# Reading an antibody interface on an actinomycete cyclase

The target is a cyclase from Actinomycetes: MPILRVQHSVPSFDTWKQLFDRDPIDRKRSGVRHYWIRRGVADPAMVMVDLEFAEFDEAEEFRHRLHGLWAGPAHPLVQDPQTWIIETVESVEL

The starting binder is an antibody Fv: VH: QVELVQSGAEVKKPGESLKISCKGSGYTSTIYVIGWVRQAPGKGLEWMGIIYLVDSKTRYSPSFQGQVTISADKSISTAYLQWSSLKASDTAMYYCARLSQQPNPNYIDYWGQGTLVTVSS VL: DIALTQPASVSGSPGQSITISCTGTSSGFGDYMVVSWYQQHPGKAPKLMIYETSNRPSGVSNRFSGSKSGNTASLTISGLQAEDEADYYCSSYDSSSRTYVFGGGTKLTVL

Here is the predicted structure of the unmutated complex.
């Protein structure tokens, strides 16, 4: 299952999280099946979000919408946003 | 260095078939979107469609749906644009284009040199 | 489908600043507009000038800048030079067709 990996810094986590929780793109309708929000331990302004999709073209469409959000109302909320579409090659419990 | 090298100029008659190619090399990205762009003589640029090399899915601009076929051979990093029956109105310059995918989508980071297709009786 | 509207032509004198607009239909954008700008000299392949609305790729002069307000993106060229005479195109993603569109192009003349 493809994962859209998102990385950016946030000047204010609480302000960013309020927009994230308002869900302006509609994650469920867009095909997001699961998501994770992670922060840097040494740098809590660094935020990583992984979003899991069933299909590559769902992840790519969400990626386009997300870059659009950052070019508009979310512009002041994030710094240096980067995205990748990745796949899980191996997952093992030890 | 990334390069997109297109097949050479073509002179054809109406009704003939044609398949032109775009070979990528020197890439540092693991995921490509390749697009085809038409420019009729003295006219602007037009997106024809795109292909995702990861799964070979295609998206055509509405005015080109059913008019051309976009395909790829990932094993040789090559995308194709194909007509089953050329018309005189297909006379144009055809560019292939690599769309940036990582870390930022939404723009063409490399252009091919163009393939001139001339269709005349 | 999204249509991107550009003026057919603009002109300026050496040393002046000029702006080329690219306006999308609000009903054609399912999300916020992100544009890229391309310069094309006669007989040449286009060249990327601006990506992600306002970012300059390495090797592009800082005389070129991009901005956006609402559904209108702008390419600004300061310190206009003779070599800037070219055709300029904006492009954006169209969520309805899940592909891309170009604006109609703008011919810049340097007088």
């Amino acid at each position: 299952m493809p994962i859209l990996r998102v990385q950016h810094s946030v000047p204010s986590f609480d302000t960013w999280k309020q927009l994230f929780d308002r869900d302006p793109i509609d994650r469920k309708r867009s095909g997001v099946r699961h998501y994770w929000i992670r922060r840097g331990v040494a740098d809590p302004a660094m935020v990583m979000v992984d979003l899991e999709f069933a299909e590559f073209d769902e992840a790519e469409e969400f990626r386009h919408r997300l870059h659009g959000l950052w070019a508009g109302p979310a512009h002041p909320l994030v710094q240096d946003p980067q995205t990748w579409i990745i796949e899980t090659v191996e997952s093992v419990e030890l | 260095q990334v390069e997109l090298v297109q097949s050479g100029a073509e002179v054809k008659k109406p009704g003939e078939s044609l398949k032109i190619s775009c070979k990528g090399s020197g890439y540092t990205s693991t995921i490509y979107v390749i697009g085809w762009v038409r420019q009729a003589p003295g006219k602007g640029l037009e997106w024809m469609g795109i292909i995702y090399l990861v799964d070979s899915k295609t998206r055509y601009s509405p005015s080109f749906q059913g008019q051309v076929t976009i395909s790829a051979d990932k094993s040789i990093s090559t995308a194709y644009l194909q007509w089953s029956s050329l018309k005189a109105s297909d006379t144009a310059m055809y560019y292939c284009a690599r769309l940036s995918q990582q870390p930022n989508p939404n723009y063409i980071d490399y252009w091919g040199q163009g393939t001139l297709v001339t269709v005349s009786s | 489908d999204i249509a991107l509207t550009q003026p057919a032509s603009v002109s300026g004198s050496p040393g002046q600043s000029i702006t080329i607009s690219c306006t999308g239909t609000s009903s054609g954008f399912g999300d916020y507009m992100v544009v890229s700008w391309y310069q094309q000299h006669p007989g040449k392949a286009p060249k990327l000038m601006i990506y992600e609305t306002s970012n300059r790729p390495s090797g592009v002069s800082n005389r070129f800048s991009g901005s956006k307000s609402g559904n209108t993106a702008s390419l600004t060229i300061s310190g206009l030079q003779a070599e800037d005479e070219a055709d300029y195109y904006c492009s954006s993603y169209d969520s309805s067709s899940r592909t891309y569109v170009f604006g109609g192009g703008t011919k810049l003349t340097v007088l």

The antibody sits against a helical stretch of the target, including Phe56, Asp57, Glu60, Glu61, Arg63, His64 and His67, and a strand running from Thr83 to Ile85. All structures and binding outcomes here are computer predictions, not measurements.

Binder residues are labelled VH or VL, and unlabelled residues belong to the target. Numbering is sequential along each chain. Each round starts from the best design so far and is compared with it.

## The heavy-chain loops

Q: VH Lys57 forms a salt bridge with Asp57, and VH Pro105 rests against Arg63 and His67. Is complex formation predicted to be favoured or disfavoured by VH K57E plus VH P105T?

A: Strongly disfavoured. No reliable pose emerges. Charge repulsion from Asp57 or a loosened loop could be responsible, but the two cannot be separated.

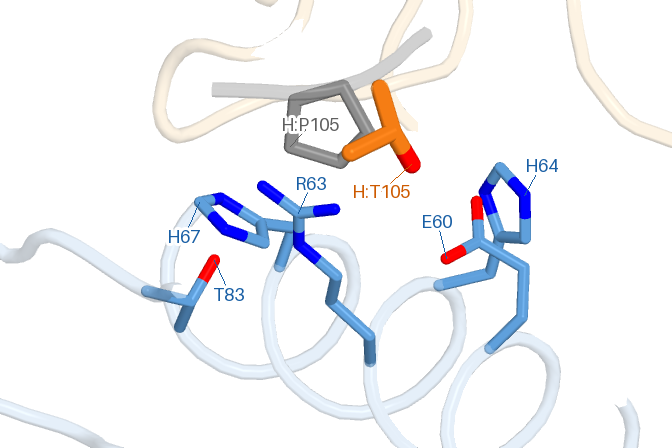
VH P105T is overlaid on the earlier pose near Arg63 and His67, with the old side chain gray, the new one orange and target residues blue. Only one of the repeated predictions is pictured each time, with dashes for its possible hydrogen bonds; the text follows the consensus of the predictions, so the two can differ.

Q: VH Pro103 lies against Gln82 and Trp84 and hydrogen-bonds to Thr83 through its backbone, while VH Asn104 touches His67. Is VH P103Y plus VH N104E best categorised as affinity-enhancing, affinity-reducing or affinity-neutral?

A: Sharply affinity-reducing, by prediction. The binder cannot be placed with confidence, so there are no new contacts to explain the loss.

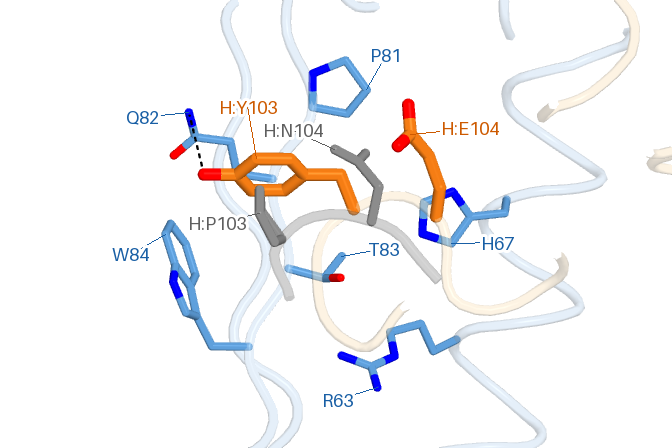
VH P103Y and VH N104E are shown with His67, Gln82, Thr83 and Trp84.

Q: VH Lys57 pairs with Asp57, while VH Gln102 meets Trp84 and hydrogen-bonds to the Ile85 backbone. Is VH K57Y plus VH Q102R expected to enhance or reduce affinity?

A: Expected to reduce it greatly, again with an uncertain pose. Both replacements of VH Lys57 remove its positive charge, which may matter, though neither comes alone.

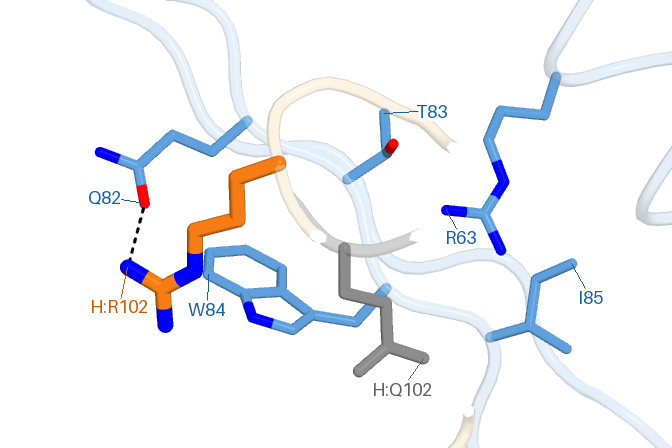
VH Q102R is shown with Arg63, Trp84 and Ile85.

## CDR-L1 and the contacts along helix and strand

Q: VH aside, VL Gly28 in CDR-L1 has no lasting contact with the target. Does the VL G28D variant bind less or more avidly than the best design so far?

A: More avidly, the model predicts, and the replacement is kept. The aspartate forms a salt bridge with Arg65, the likely source of the gain. Elsewhere, VH Tyr32 and VH Tyr52 gain packing, while VL Tyr93 loses its hydrogen bond to Glu61 and some light-chain packing falls away.

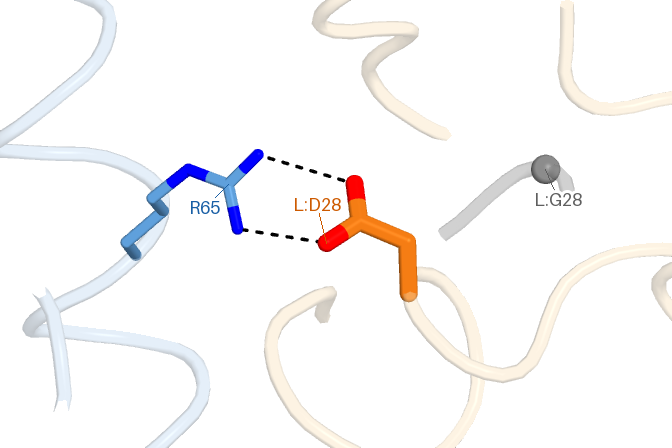
VL G28D is shown beside Arg65, with the old binder laid onto the new pose.

Q: VH Pro103 now leans on Gln82, and VL Met33 on Arg65. Do VH P103H and VL M33Y together favour or disfavour complex formation?

A: They are predicted to disfavour it. The histidine keeps Gln82 and adds a backbone hydrogen bond to His67, but the tyrosine only grazes Arg65 and Gly68, and VH Gln102 comes off Trp84. Lost packing on either chain could outweigh the new bond.

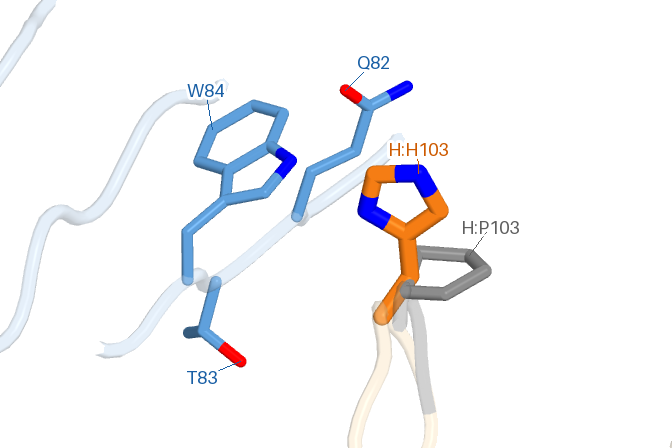
VH P103H is shown with Gln82, Thr83 and Trp84.

Q: VH Asp55 sits near the similarly charged Glu55, and VH Ser100 makes no consistent target contact. Which category fits VH D55N plus VH S100N: affinity-enhancing, reducing or neutral?

A: Affinity-enhancing in the model, so both carry forward. VH Asn55 merely brushes Phe56, and VH Asn100 still has no regular partner. CDR-H3 gains contacts with Arg63, Pro81 and Trp84, while the recently added packing by VH Tyr32 and VH Tyr52 disappears. Relief of charge repulsion is plausible, since asparagine keeps aspartate's shape without its charge, but either replacement could contribute.

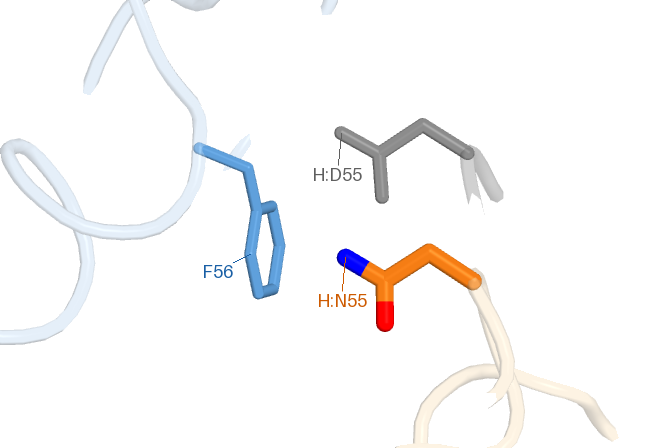
VH D55N is shown beside Phe56.

Q: VH Gln101 hydrogen-bonds to Arg63 through its backbone. VH Gln102 bonds to Arg63 and the Ile85 backbone and lies against Trp84. Should we expect VH Q101F plus VH Q102E to enhance or reduce affinity?

A: Expected to enhance it, and both are kept. The phenylalanine retains the backbone bond and nestles among Phe56, Arg63 and Ile85. The glutamate preserves the Trp84 and Ile85 contacts but not the bond to Arg63, and VL Glu52 loses a hydrogen bond to His67. Covering a largely hydrophobic patch with a ring probably helps, though this round does not isolate it.

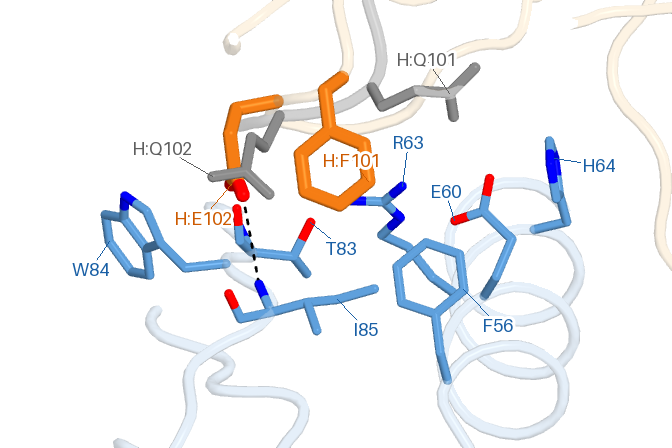
VH Q101F and VH Q102E are shown with Phe56, Arg63, Trp84 and Ile85.

## Aromatic and charged contacts on both chains

Q: VL Tyr32 now hydrogen-bonds to the Pro24 backbone and presses against Ile25 and Arg65. Would the VL Y32L variant bind less or more avidly?

A: Less avidly, as modelled. Leucine touches Gly68 and Leu69 instead, and VL Glu52 regains its bond to His67. That apparently does not make up for the tyrosine's reach and hydroxyl group.

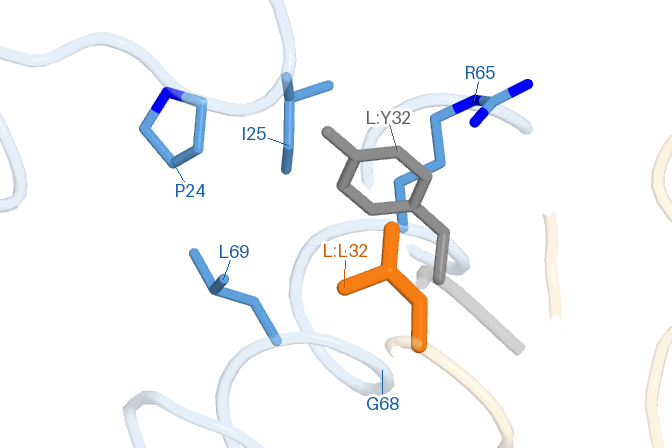
VL Y32L is shown with Pro24, Ile25, Arg65, Gly68 and Leu69.

Q: VH Glu102 contacts Trp84 and the Ile85 backbone, and VL Arg98 now forms a salt bridge with Asp57. Is complex formation favoured or disfavoured by VH E102F plus VL R98K?

A: Heavily disfavoured in the prediction. Phenylalanine lies against Trp84 and Ile85 without the hydrogen bond, and lysine makes no stable contact. Keeping the positive charge does not preserve the salt bridge, perhaps because lysine is shorter than arginine. Either loss could drive the result.

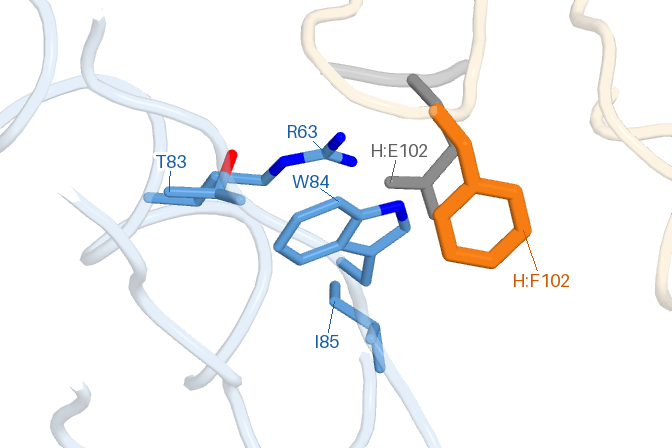
VH E102F is shown with Arg63, Thr83, Trp84 and Ile85.

Q: VH Tyr52 sits against Phe56 and Glu60, hydrogen-bonding to the latter. Does VH Y52W count as affinity-enhancing, reducing or neutral?

A: Computed to be affinity-reducing. Tryptophan keeps Phe56 but loses Glu60, suggesting that this spot rewards a well-placed hydroxyl more than a larger ring.

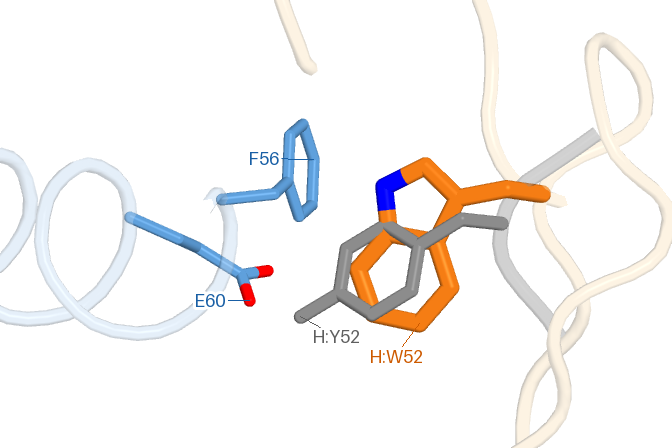
VH Y52W is shown with Phe56 and Glu60.

## The CDR-H3 tip and its light-chain neighbours

Q: VH Asn104 rests on His67, while VH Asn106 only skims His64 and His67. Is VH N104T plus VH N106I expected to enhance or reduce affinity?

A: Expected to reduce it. Threonine keeps His67, and isoleucine hardly reaches His64. VH Glu102 gains a salt bridge with Arg63 and VL Glu52 bonds to His67, yet VH Phe101 leaves Phe56. The asparagines may help shape the loop.

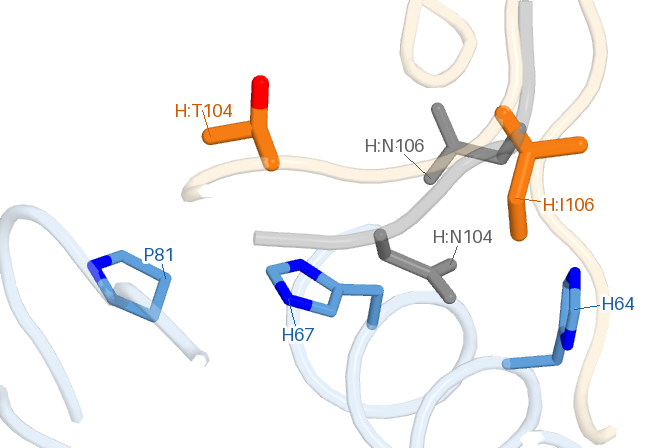
VH N104T and VH N106I are shown with His64, His67 and Pro81, with the old binder laid onto the new pose.

Q: VH Pro103 currently makes a backbone hydrogen bond to Thr83. Does VH P103T bind less or more avidly than the best design so far?

A: Less avidly, by prediction. Threonine has only glancing contact with His67 and Thr83. Despite some new contacts nearby, VH Phe101 loses its packing against Arg63, VH Glu102 its bond to Ile85, and VH Tyr52 its bond to Glu60. Proline's rigid ring probably keeps its neighbours in position.

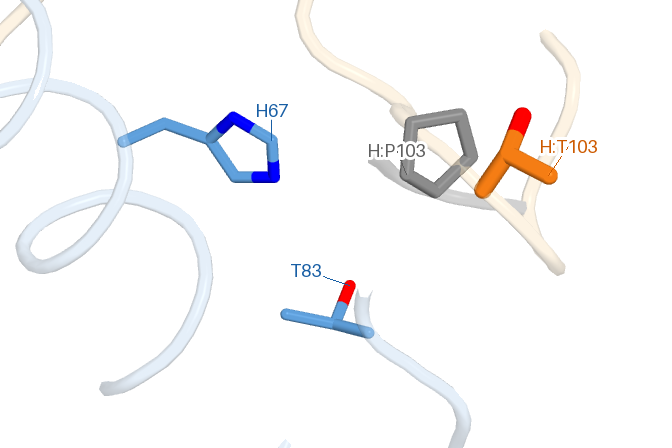
VH P103T is shown with His67 and Thr83.

Q: VL Tyr32 reaches Pro24, Ile25 and Arg65. Does VL Y32A favour or disfavour complex formation?

A: It is predicted to disfavour it. Alanine touches only Gly68. As with leucine, the likely cost is giving up the contacts made by the ring and hydroxyl.

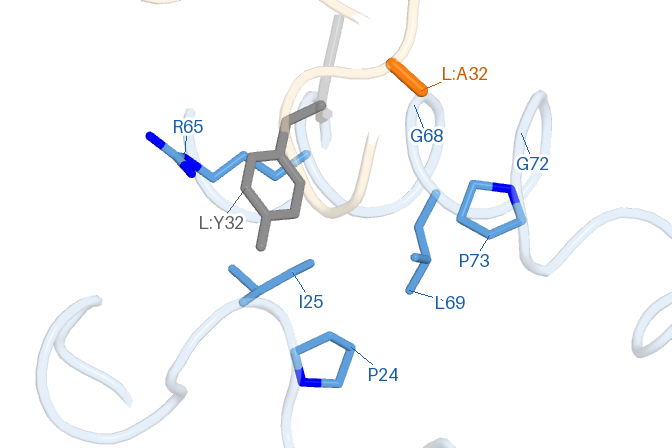
VL Y32A is shown with Pro24, Ile25, Arg65 and Gly68.

Q: VH Pro103 bonds to Thr83 through its backbone. How would you categorise VH P103Y alone: affinity-enhancing, reducing or neutral?

A: Affinity-reducing in the model. Tyrosine keeps that bond and adds packing against Trp84. As with threonine, however, VH Phe101 stops packing against Arg63 and VH Glu102 loses its bond to Ile85. Every variant lacking this proline fares worse, which fits a role in loop shape.

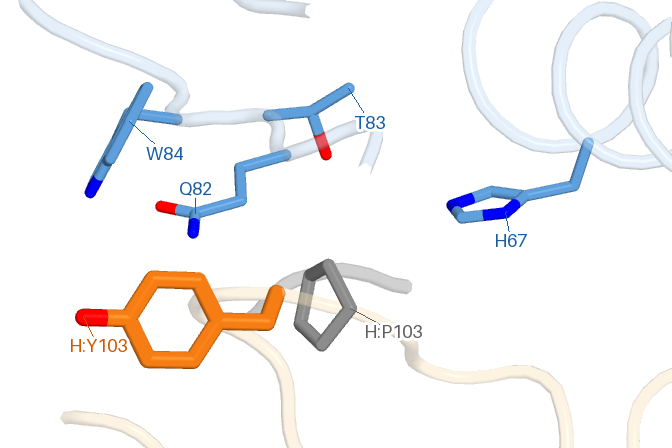
VH P103Y is shown with His67, Gln82, Thr83 and Trp84.

Q: VH Glu102 engages Trp84 and Ile85, and VL Arg98 pairs with Asp57. Is VH E102V plus VL R98N expected to enhance or reduce affinity?

A: Expected to reduce it greatly. Valine keeps only Trp84, and asparagine just brushes Asp57 and Glu61. The same hydrogen bond and salt bridge vanish as with the earlier pair at these positions, so at least one probably matters.

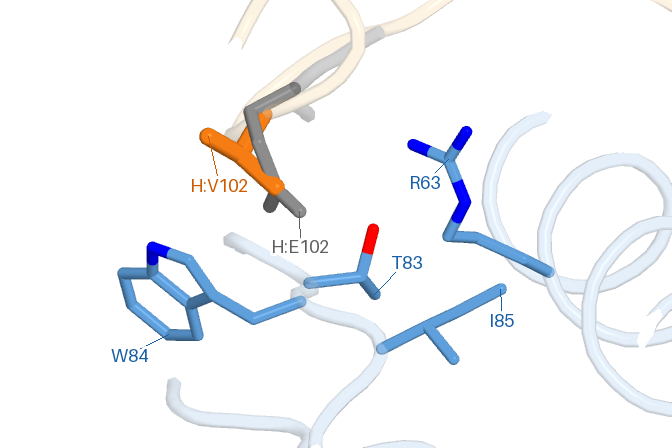
VH E102V is shown with Arg63, Thr83, Trp84 and Ile85.

## The whole interface

The best design overall carries VL G28D with VH D55N, S100N, Q101F and Q102E. It is predicted to bind far better than the start, with moderate confidence in the modelled interface.

Its sequence is: VH: QVELVQSGAEVKKPGESLKISCKGSGYTSTIYVIGWVRQAPGKGLEWMGIIYLVNSKTRYSPSFQGQVTISADKSISTAYLQWSSLKASDTAMYYCARLNFEPNPNYIDYWGQGTLVTVSS VL: DIALTQPASVSGSPGQSITISCTGTSSDFGDYMVVSWYQQHPGKAPKLMIYETSNRPSGVSNRFSGSKSGNTASLTISGLQAEDEADYYCSSYDSSSRTYVFGGGTKLTVL

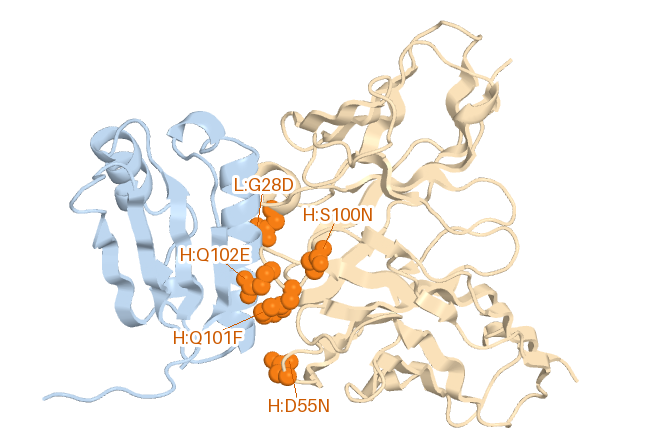
The final complex shows the target in pale blue and the binder in pale orange, with side chains that differ from the start as orange spheres.

Along the helix, the predictions favour matched charges: an acid at VL 28 for Arg65, and arginines at VL 98 and VH 59 for Asp57, although VH 59 is never varied. They also favour tyrosines that both pack and hydrogen-bond, at VH 52 against Phe56 and Glu60 and at VL 32 against Pro24, Ile25 and Arg65.

In CDR-H3, they favour an aromatic ring at VH 101 between Phe56 and Ile85, a polar side chain at VH 102 that bonds to the strand's backbone, and proline at VH 103. The evidence for VH 101, VH 102 and VL 98 comes only from paired replacements.

The predictions argue against an acid beside Glu55 or Asp57, again on paired evidence, and against trading a hydrogen bond or the loop's rigidity for extra bulk.